Designing a minibinder for an NlpC/P60 domain-containing protein

The target is an NlpC/P60 domain-containing protein from Alphaproteobacteria.

Target sequence: MHWATPYIGQPWSKHGQGPEAWNCWSFFRHVQQAHFEVETPMVPYADDLLVLARLFRDHQERGHWQPVTAYRDGDGVMMRTARYPIHVGVWLEVDGGRVLHCAAGSGVVCQSRRDLAANGWRIDGVYRHRGATS

Starting binder: MSNFFEFYFFFMEFVSDLAEDLLEGKKISDEEAEEIYDWAREEFRRLLASPDPTEEKLVELMRRVKERLPRLANR

Predicted complex (target, then binder):
Amino acid sequence: MHWATPYIGQPWSKHGQGPEAWNCWSFFRHVQQAHFEVETPMVPYADDLLVLARLFRDHQERGHWQPVTAYRDGDGVMMRTARYPIHVGVWLEVDGGRVLHCAAGSGVVCQSRRDLAANGWRIDGVYRHRGATS
Amino acid sequence: MSNFFEFYFFFMEFVSDLAEDLLEGKKISDEEAEEIYDWAREEFRRLLASPDPTEEKLVELMRRVKERLPRLANR
Repeated sequence: MHWATPYIGQPWSKHGQGPEAWNCWSFFRHVQQAHFEVETPMVPYADDLLVLARLFRDHQERGHWQPVTAYRDGDGVMMRTARYPIHVGVWLEVDGGRVLHCAAGSGVVCQSRRDLAANGWRIDGVYRHRGATS
Repeated sequence: MSNFFEFYFFFMEFVSDLAEDLLEGKKISDEEAEEIYDWAREEFRRLLASPDPTEEKLVELMRRVKERLPRLANR
């Protein structure tokens, strides 16, 4: 049984931080930490310009994620729909490649590229953490 | 070249949150929101590709986003 299976169907909540419910970023953070040993920051409150500006400066110097074109287990997948201009999931090397993510309306799902397209998701880019190990 | 993954997410969440109230209240259309999203993405890419992406430039970009959305809704 794949370690992702117990997550399937867990609910989405806009402010969910787990384990009861998740939003897309908090689920992404949890998966990265628990299964890939990658630390990511919490999303700051959107109206706090100073917090975002400080994160920009600090994060630019630490530069941990790089764009990739050949996908591997644990890669971060940026996605969008018409309704949701930004979304994130984790690429898994299962059944020819799937994205594990938590979205409003579905909760946690693990979807092929075909399933993603059928649900209106477009992949904007795929990124690999420098410290990620196989 | 630059690794923007986490910060691109943060910036676009900022833009999305500002637009959400306007969309819910039907003060802007889906098409108008998409135009703002595309504009914001391009401006963010330009900032990060610049030789000197500073904190001050980011604050200015975020201010421009805050001004543009309400102005569009008040047309």

All structures and binding outcomes here come from computation, and none has been measured.

1. F5K + R41L is predicted to bind far more weakly than the starting design, our first incumbent, and cannot be placed reliably on the target. Binder Phe5, on helix 1, normally fills a hydrophobic pocket lined by target Trp25, Phe28, Trp65, Gly76, Met78, Val88 and Tyr127. Burying a lysine there is probably costly. Leucine at binder position 41, on helix 2, also forfeits the arginine's hydrogen bond to the backbone of target Pro85, so either mutation could contribute.

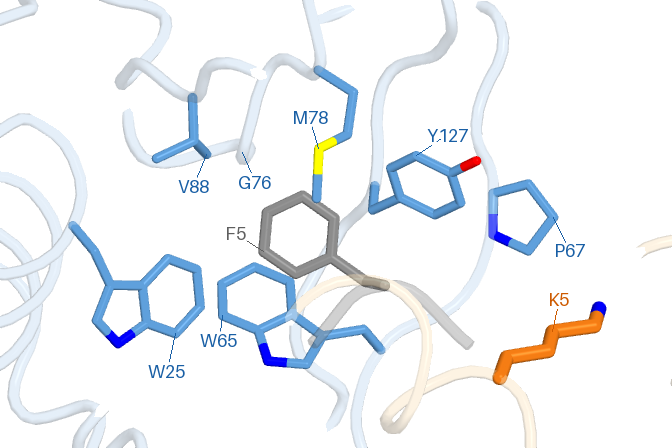
F5K laid onto the earlier pose near target Trp25, Trp65, Met78 and Tyr127, with the old side chain gray, the new one orange and target residues blue. The close-ups each come from a single predicted structure, whose polar contacts are dashed; the text follows the consensus of the predictions, so the two can differ.

2. With M12H + E55N, computed binding goes down sharply, and the pose is again uncertain. In the incumbent, binder Met12 rests on target Ile86, while binder Glu55, on helix 3, forms a salt bridge with target Arg57. Histidine is a more polar partner for isoleucine, and asparagine has no charge to offer arginine. Both are plausible costs.

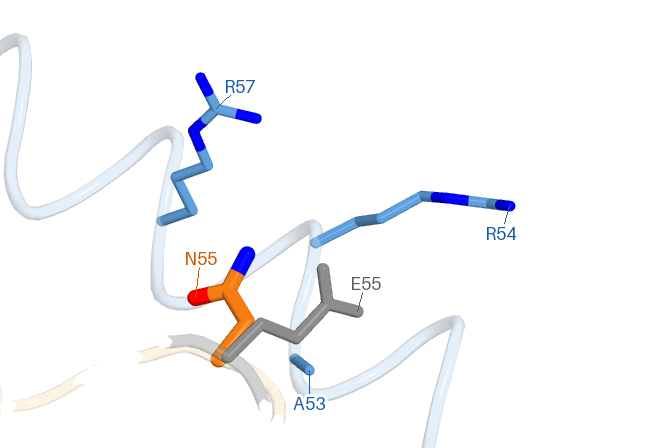
E55N with target Ala53, Arg54 and Arg57.

3. F5N + E13D + E20L + Y37F is computed to be strongly unfavorable, and yields no dependable complex. Asparagine is small and polar for the pocket that holds binder Phe5, and leucine cannot keep binder Glu20's salt bridge to target Lys14. The other mutations are conservative: binder Glu13 only grazes target Ile86, and binder Tyr37 lies against target Pro85. I suspect position 5 most, though this trial cannot establish that.

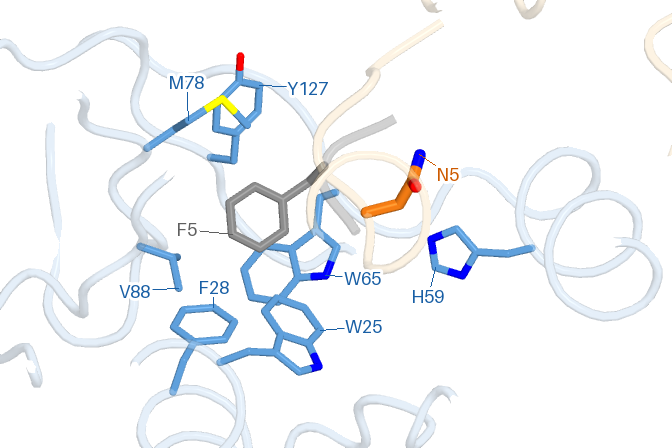
F5N among target Trp25, Phe28, Trp65, Met78, Val88 and Tyr127.

4. Predicted binding is reduced by N3F + R41K. In the binder's N-terminal loop, Phe3 keeps the contact with target Gly63, reaches target Gln60 and makes a backbone hydrogen bond with target Trp65. Binder Lys41 still bonds to the backbone of target Pro85 and adds a salt bridge to target Asp124. These apparent gains do not explain the result. Lys41 does stop packing against target Arg80 while remaining near its positive charge, and binder Phe10 loses target Pro44, which may matter more.

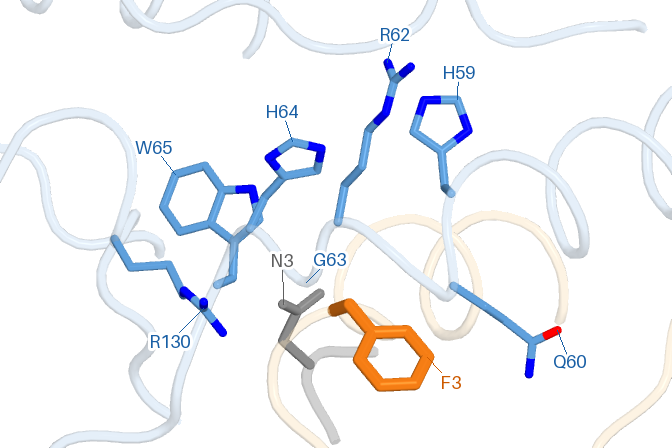
N3F beside target Gln60, Gly63 and Trp65.

5. For M12T + F14E, computed binding drops a long way. The binder shifts, and its Thr12 meets target Trp25 where Met12 had met target Ile86. Binder Phe14 had covered target Leu49, but the glutamate, poorly suited to that nonpolar surface, finds no lasting partner. Binder Glu6 and Phe7 also lose target Pro41 and Leu55, respectively. New contacts near the binder's N-terminus apparently cannot make up for the disturbed packing of helix 1.

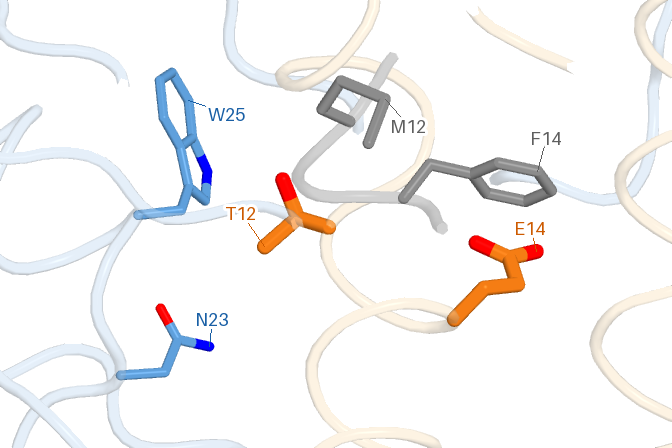
M12T + F14E near target Asn23 and Trp25, with the old binder laid onto the new pose.

6. F10D + K66I is predicted to bind much more weakly, with no trustworthy pose. Binder Phe10 ordinarily sits among target Trp25, Pro41, Val43, Pro44, Leu52 and Leu55. Aspartate would underfill that hydrophobic site and bring a charge into it. This seems the likelier cause, since binder Lys66, on helix 3, only leans on target Leu49, a chemically reasonable neighbor for isoleucine.

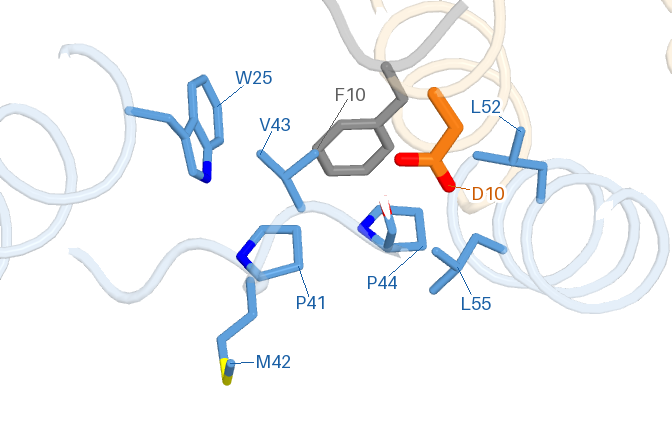
F10D laid onto the earlier pose near target Trp25, Pro41, Val43, Leu52 and Leu55.

7. The pair N3S + E6A is computed to be unfavorable. Binder Ser3 only skims the target around Gly63, where the asparagine had packed. Binder Ala6 still touches target Trp25 and Pro41, but gives up the glutamate's hydrogen bonds to target His59 and Trp65, along with its packing on that tryptophan. Shrinking both side chains together may leave this end of the interface too loosely filled.

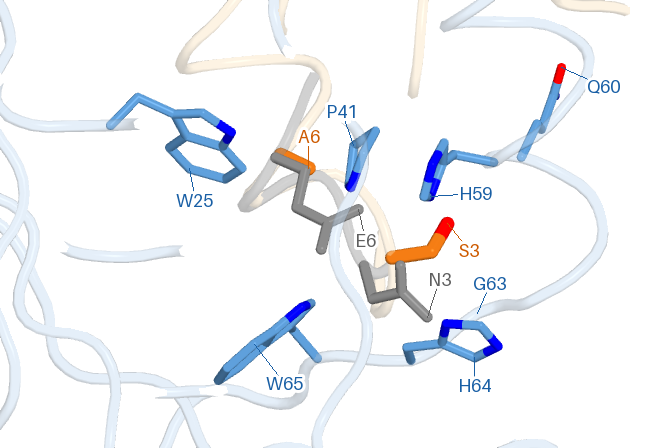
E6A + N3S with target Trp25, Pro41, His59, Gly63 and Trp65.

8. After F7M + K66E, predicted binding is essentially unchanged, and the incumbent stays. Binder Met7 keeps target Leu55 and Phe56 and trades target Leu52 for His59, which suggests that a flexible hydrophobe can stand in for the ring. Binder Glu66 lies against target Leu49 just as the lysine did, so that contact probably depends on the side chain's carbon atoms more than its charge.

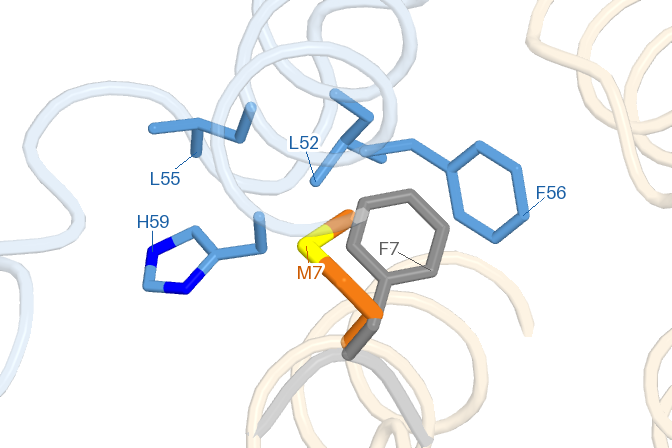
F7M beside target Leu52, Leu55, Phe56 and His59.

9. F5W + R41K + P53L + E55L greatly reduces predicted binding and leaves the binder's placement unresolved. Tryptophan is aromatic, but may be too bulky for the pocket around binder Phe5. The variant also replaces binder Pro53, a loop residue resting on target Phe56, removes the glutamate that pairs with target Arg57, and repeats the lysine of trial 4. Their separate costs cannot be read from this trial.

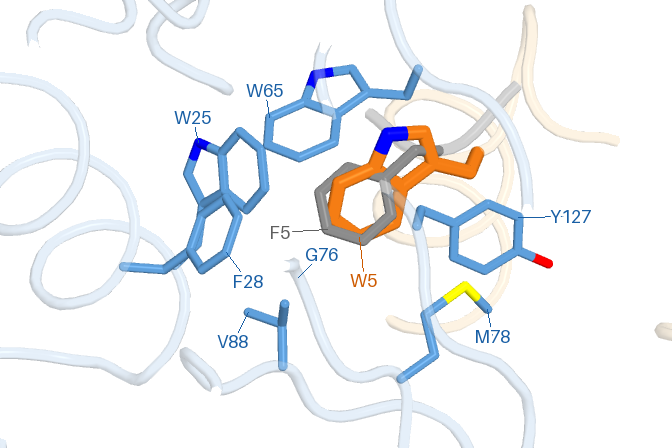
F5W among target Trp25, Phe28, Trp65, Gly76, Met78 and Tyr127.

10. Computed binding goes down with F10V + F14M. Binder Val10 retains target Val43, Leu52 and Leu55, but no longer reaches Trp25, Pro41 or Pro44. Binder Met14 leaves target Leu49 for Ala46, Asp47 and Leu52, and binder Met62 loses its contact with that last leucine. Both replacements are hydrophobic, so size and shape probably count here as well, with valine too short to span the site.

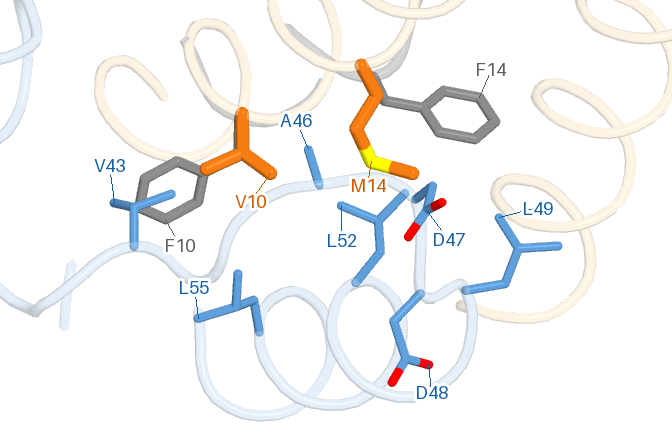
F10V + F14M with target Val43, Ala46, Asp47, Leu49, Leu52 and Leu55.

11. N3D + E6V + E13Q + M62L is predicted to bind more tightly and becomes the incumbent. Binder Asp3 moves from target Gly63 to Arg62, a suitable neighbor for an acid, although no salt bridge appears. Binder Val6 touches target Trp25 and Pro41, as alanine did in trial 7, so the glutamate's hydrogen bonds are dispensable in this combination, and valine may fill the space better than alanine. Binder Gln13 settles onto target Ile86, and binder Leu62 keeps target Leu49 and Leu52. Binder Phe4, Phe10 and Phe14 also pick up target Arg62, Met42 and Ala46, respectively. Helix 1 seems better seated, but no single mutation can take the credit.

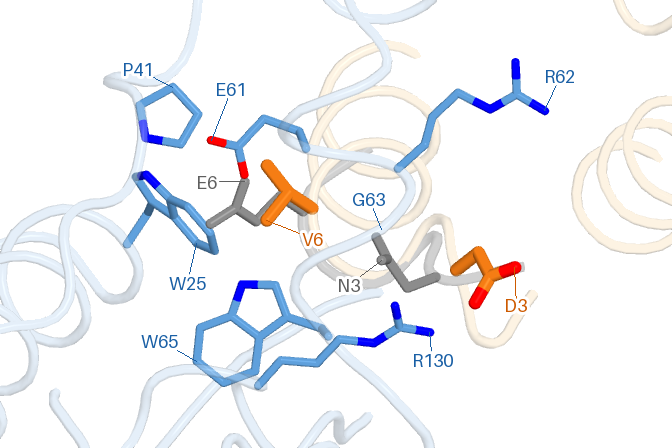
E6V + N3D near target Trp25, Pro41, Arg62, Gly63 and Trp65.

12. D3S + L62Q leaves computed binding about level, and neither mutation is kept. Binder Ser3 gives up the packing on target Arg62, and binder Gln62 holds target Leu49 but not Leu52. Binder Ser2 and Phe14 also let go of target Pro67 and Ala46, respectively. These contacts appear to matter little, and the tolerance of Ser3 hints that Ala6 was the greater problem in trial 7, though the background differs.

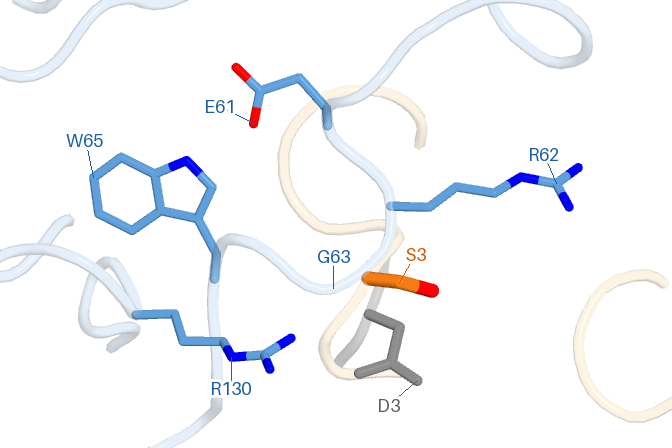
D3S beside target Glu61, Arg62, Gly63 and Trp65.

13. Predicted binding is improved by K66R + P70E, and both mutations carry forward. Binder Lys66 had only brushed target Asp47, and the arginine likewise just brushes Asp47 and Leu49. Neither proline nor glutamate at binder position 70 has a persistent target contact. The contacts therefore do not explain the gain. Removing a proline might steady helix 3, but that is conjecture.

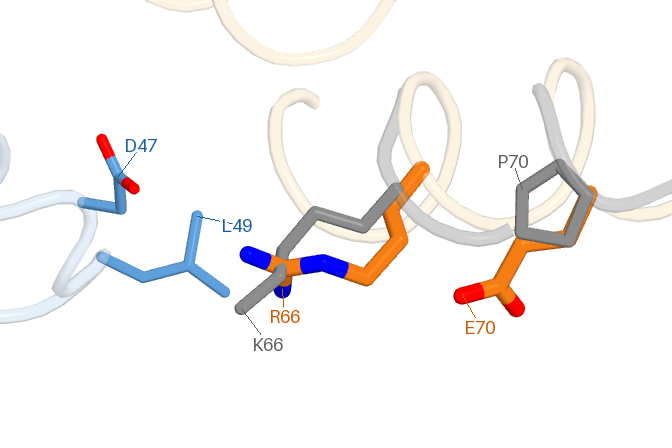
K66R + P70E with target Asp47 and Leu49.

14. S2P + L48F is computed to be favorable, giving a new incumbent. Binder Ser2 had hovered near target Trp65, Pro67 and Tyr127, whereas Pro2 lies against target Phe56. On helix 2, binder Phe48 meets that same ring, as the leucine did, but with a broader aromatic face. The binder's N-terminus rearranges: Met1 makes a backbone hydrogen bond with target Gly63, Asp3 packs against target Trp65 and bonds to its backbone, and Phe4 leaves target Arg62. A better anchored terminus and fuller cover of target Phe56 could both help.

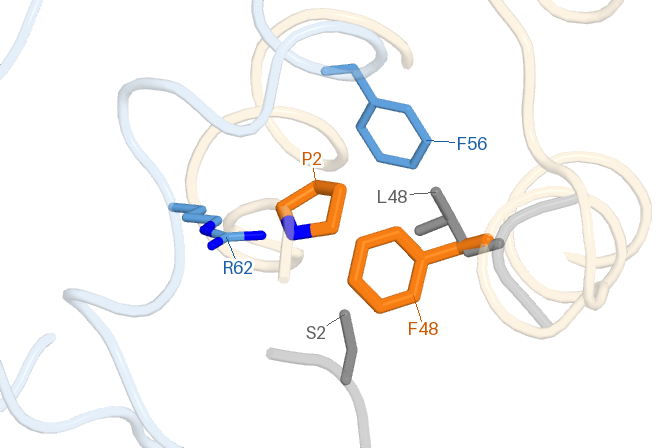
S2P + L48F near target Phe56 and Arg62, with the old binder laid onto the new pose.

15. With F5V + Y8S, the design is predicted to bind far more weakly than the incumbent. Binder Val5 still touches target Trp65, Met78 and Tyr127, but falls short of Trp25, Phe28, Gly76 and Val88. Binder Tyr8 had covered target Met78 and Ile86, and serine scarcely reaches the methionine. Binder Met1 loses its hydrogen bond, and binder Phe4 loses target Tyr127. Removing both rings probably hollows out the core of the interface.

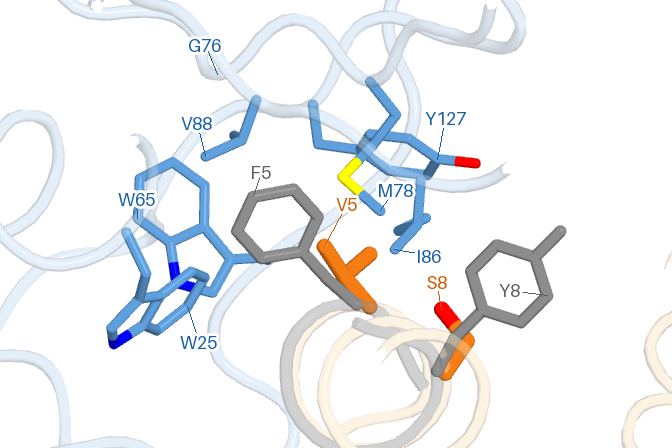
F5V + Y8S among target Trp25, Trp65, Met78, Ile86, Val88 and Tyr127.

16. D3I + F4I lowers computed binding. Binder Ile3 loses the aspartate's hydrogen bond to the backbone of target Trp65, and binder Ile4 makes no stable contact where phenylalanine had met target Tyr127. Binder Met1, Pro2 and Phe7 also release target Gly63, Phe56 and Leu52, respectively, although binder Phe14 gains Leu52. The N-terminal arrangement from trial 14 seems to come undone.

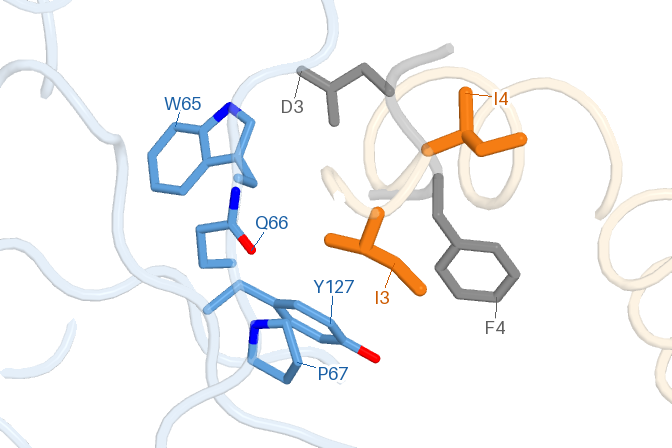
D3I + F4I near target Trp65, Pro67 and Tyr127, with the old binder laid onto the new pose.

The best design overall is the incumbent from trial 14, carrying S2P + N3D + E6V + E13Q + L48F + M62L + K66R + P70E. It is predicted to bind far more tightly than the starting design, and its interface is modelled with confidence.

Final binder: MPDFFVFYFFFMQFVSDLAEDLLEGKKISDEEAEEIYDWAREEFRRLFASPDPTEEKLVELLRRVRERLERLANR

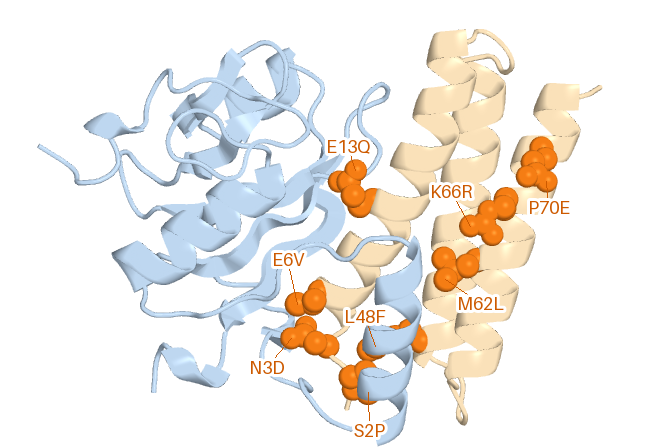
The whole final complex, with the target pale blue, the binder pale orange and side chains that differ from the start as orange spheres.

The predictions favor a binder that presents an aromatic helix to this target's hydrophobic surface. Binder Phe5 fills the pocket around target Trp25, Trp65 and Met78, and binder Phe10 spans target Trp25, Pro41 to Pro44, and Leu52. Binder Phe9, never mutated, packs against target Trp25, Val43 and Ile86 to Val88. Binder Tyr8 and Met12 cover target Ile86, and binder Phe14 covers target Leu49. Every variant replacing binder Phe5 or Phe10 has lower predicted binding, although each carried other mutations too. Charged, polar or smaller residues at those positions are best avoided, as is tryptophan at 5.

Around that core, the predictions favor valine at binder position 6, nonpolar rings at 2 and 48 against target Phe56, and an N-terminus in which Asp3 bonds to the backbone of target Trp65 and Phe4 meets target Tyr127. Large hydrophobes at binder position 3 appear only in variants with weaker computed binding. The salt bridges from binder Glu20, Asp38 and Glu55 to target Lys14, Arg80 and Arg57 persist and seem worth keeping, as does binder Arg41, though none was tested alone. Binder position 7 appears to accept methionine, and positions 62 and 66 look tolerant of polar side chains.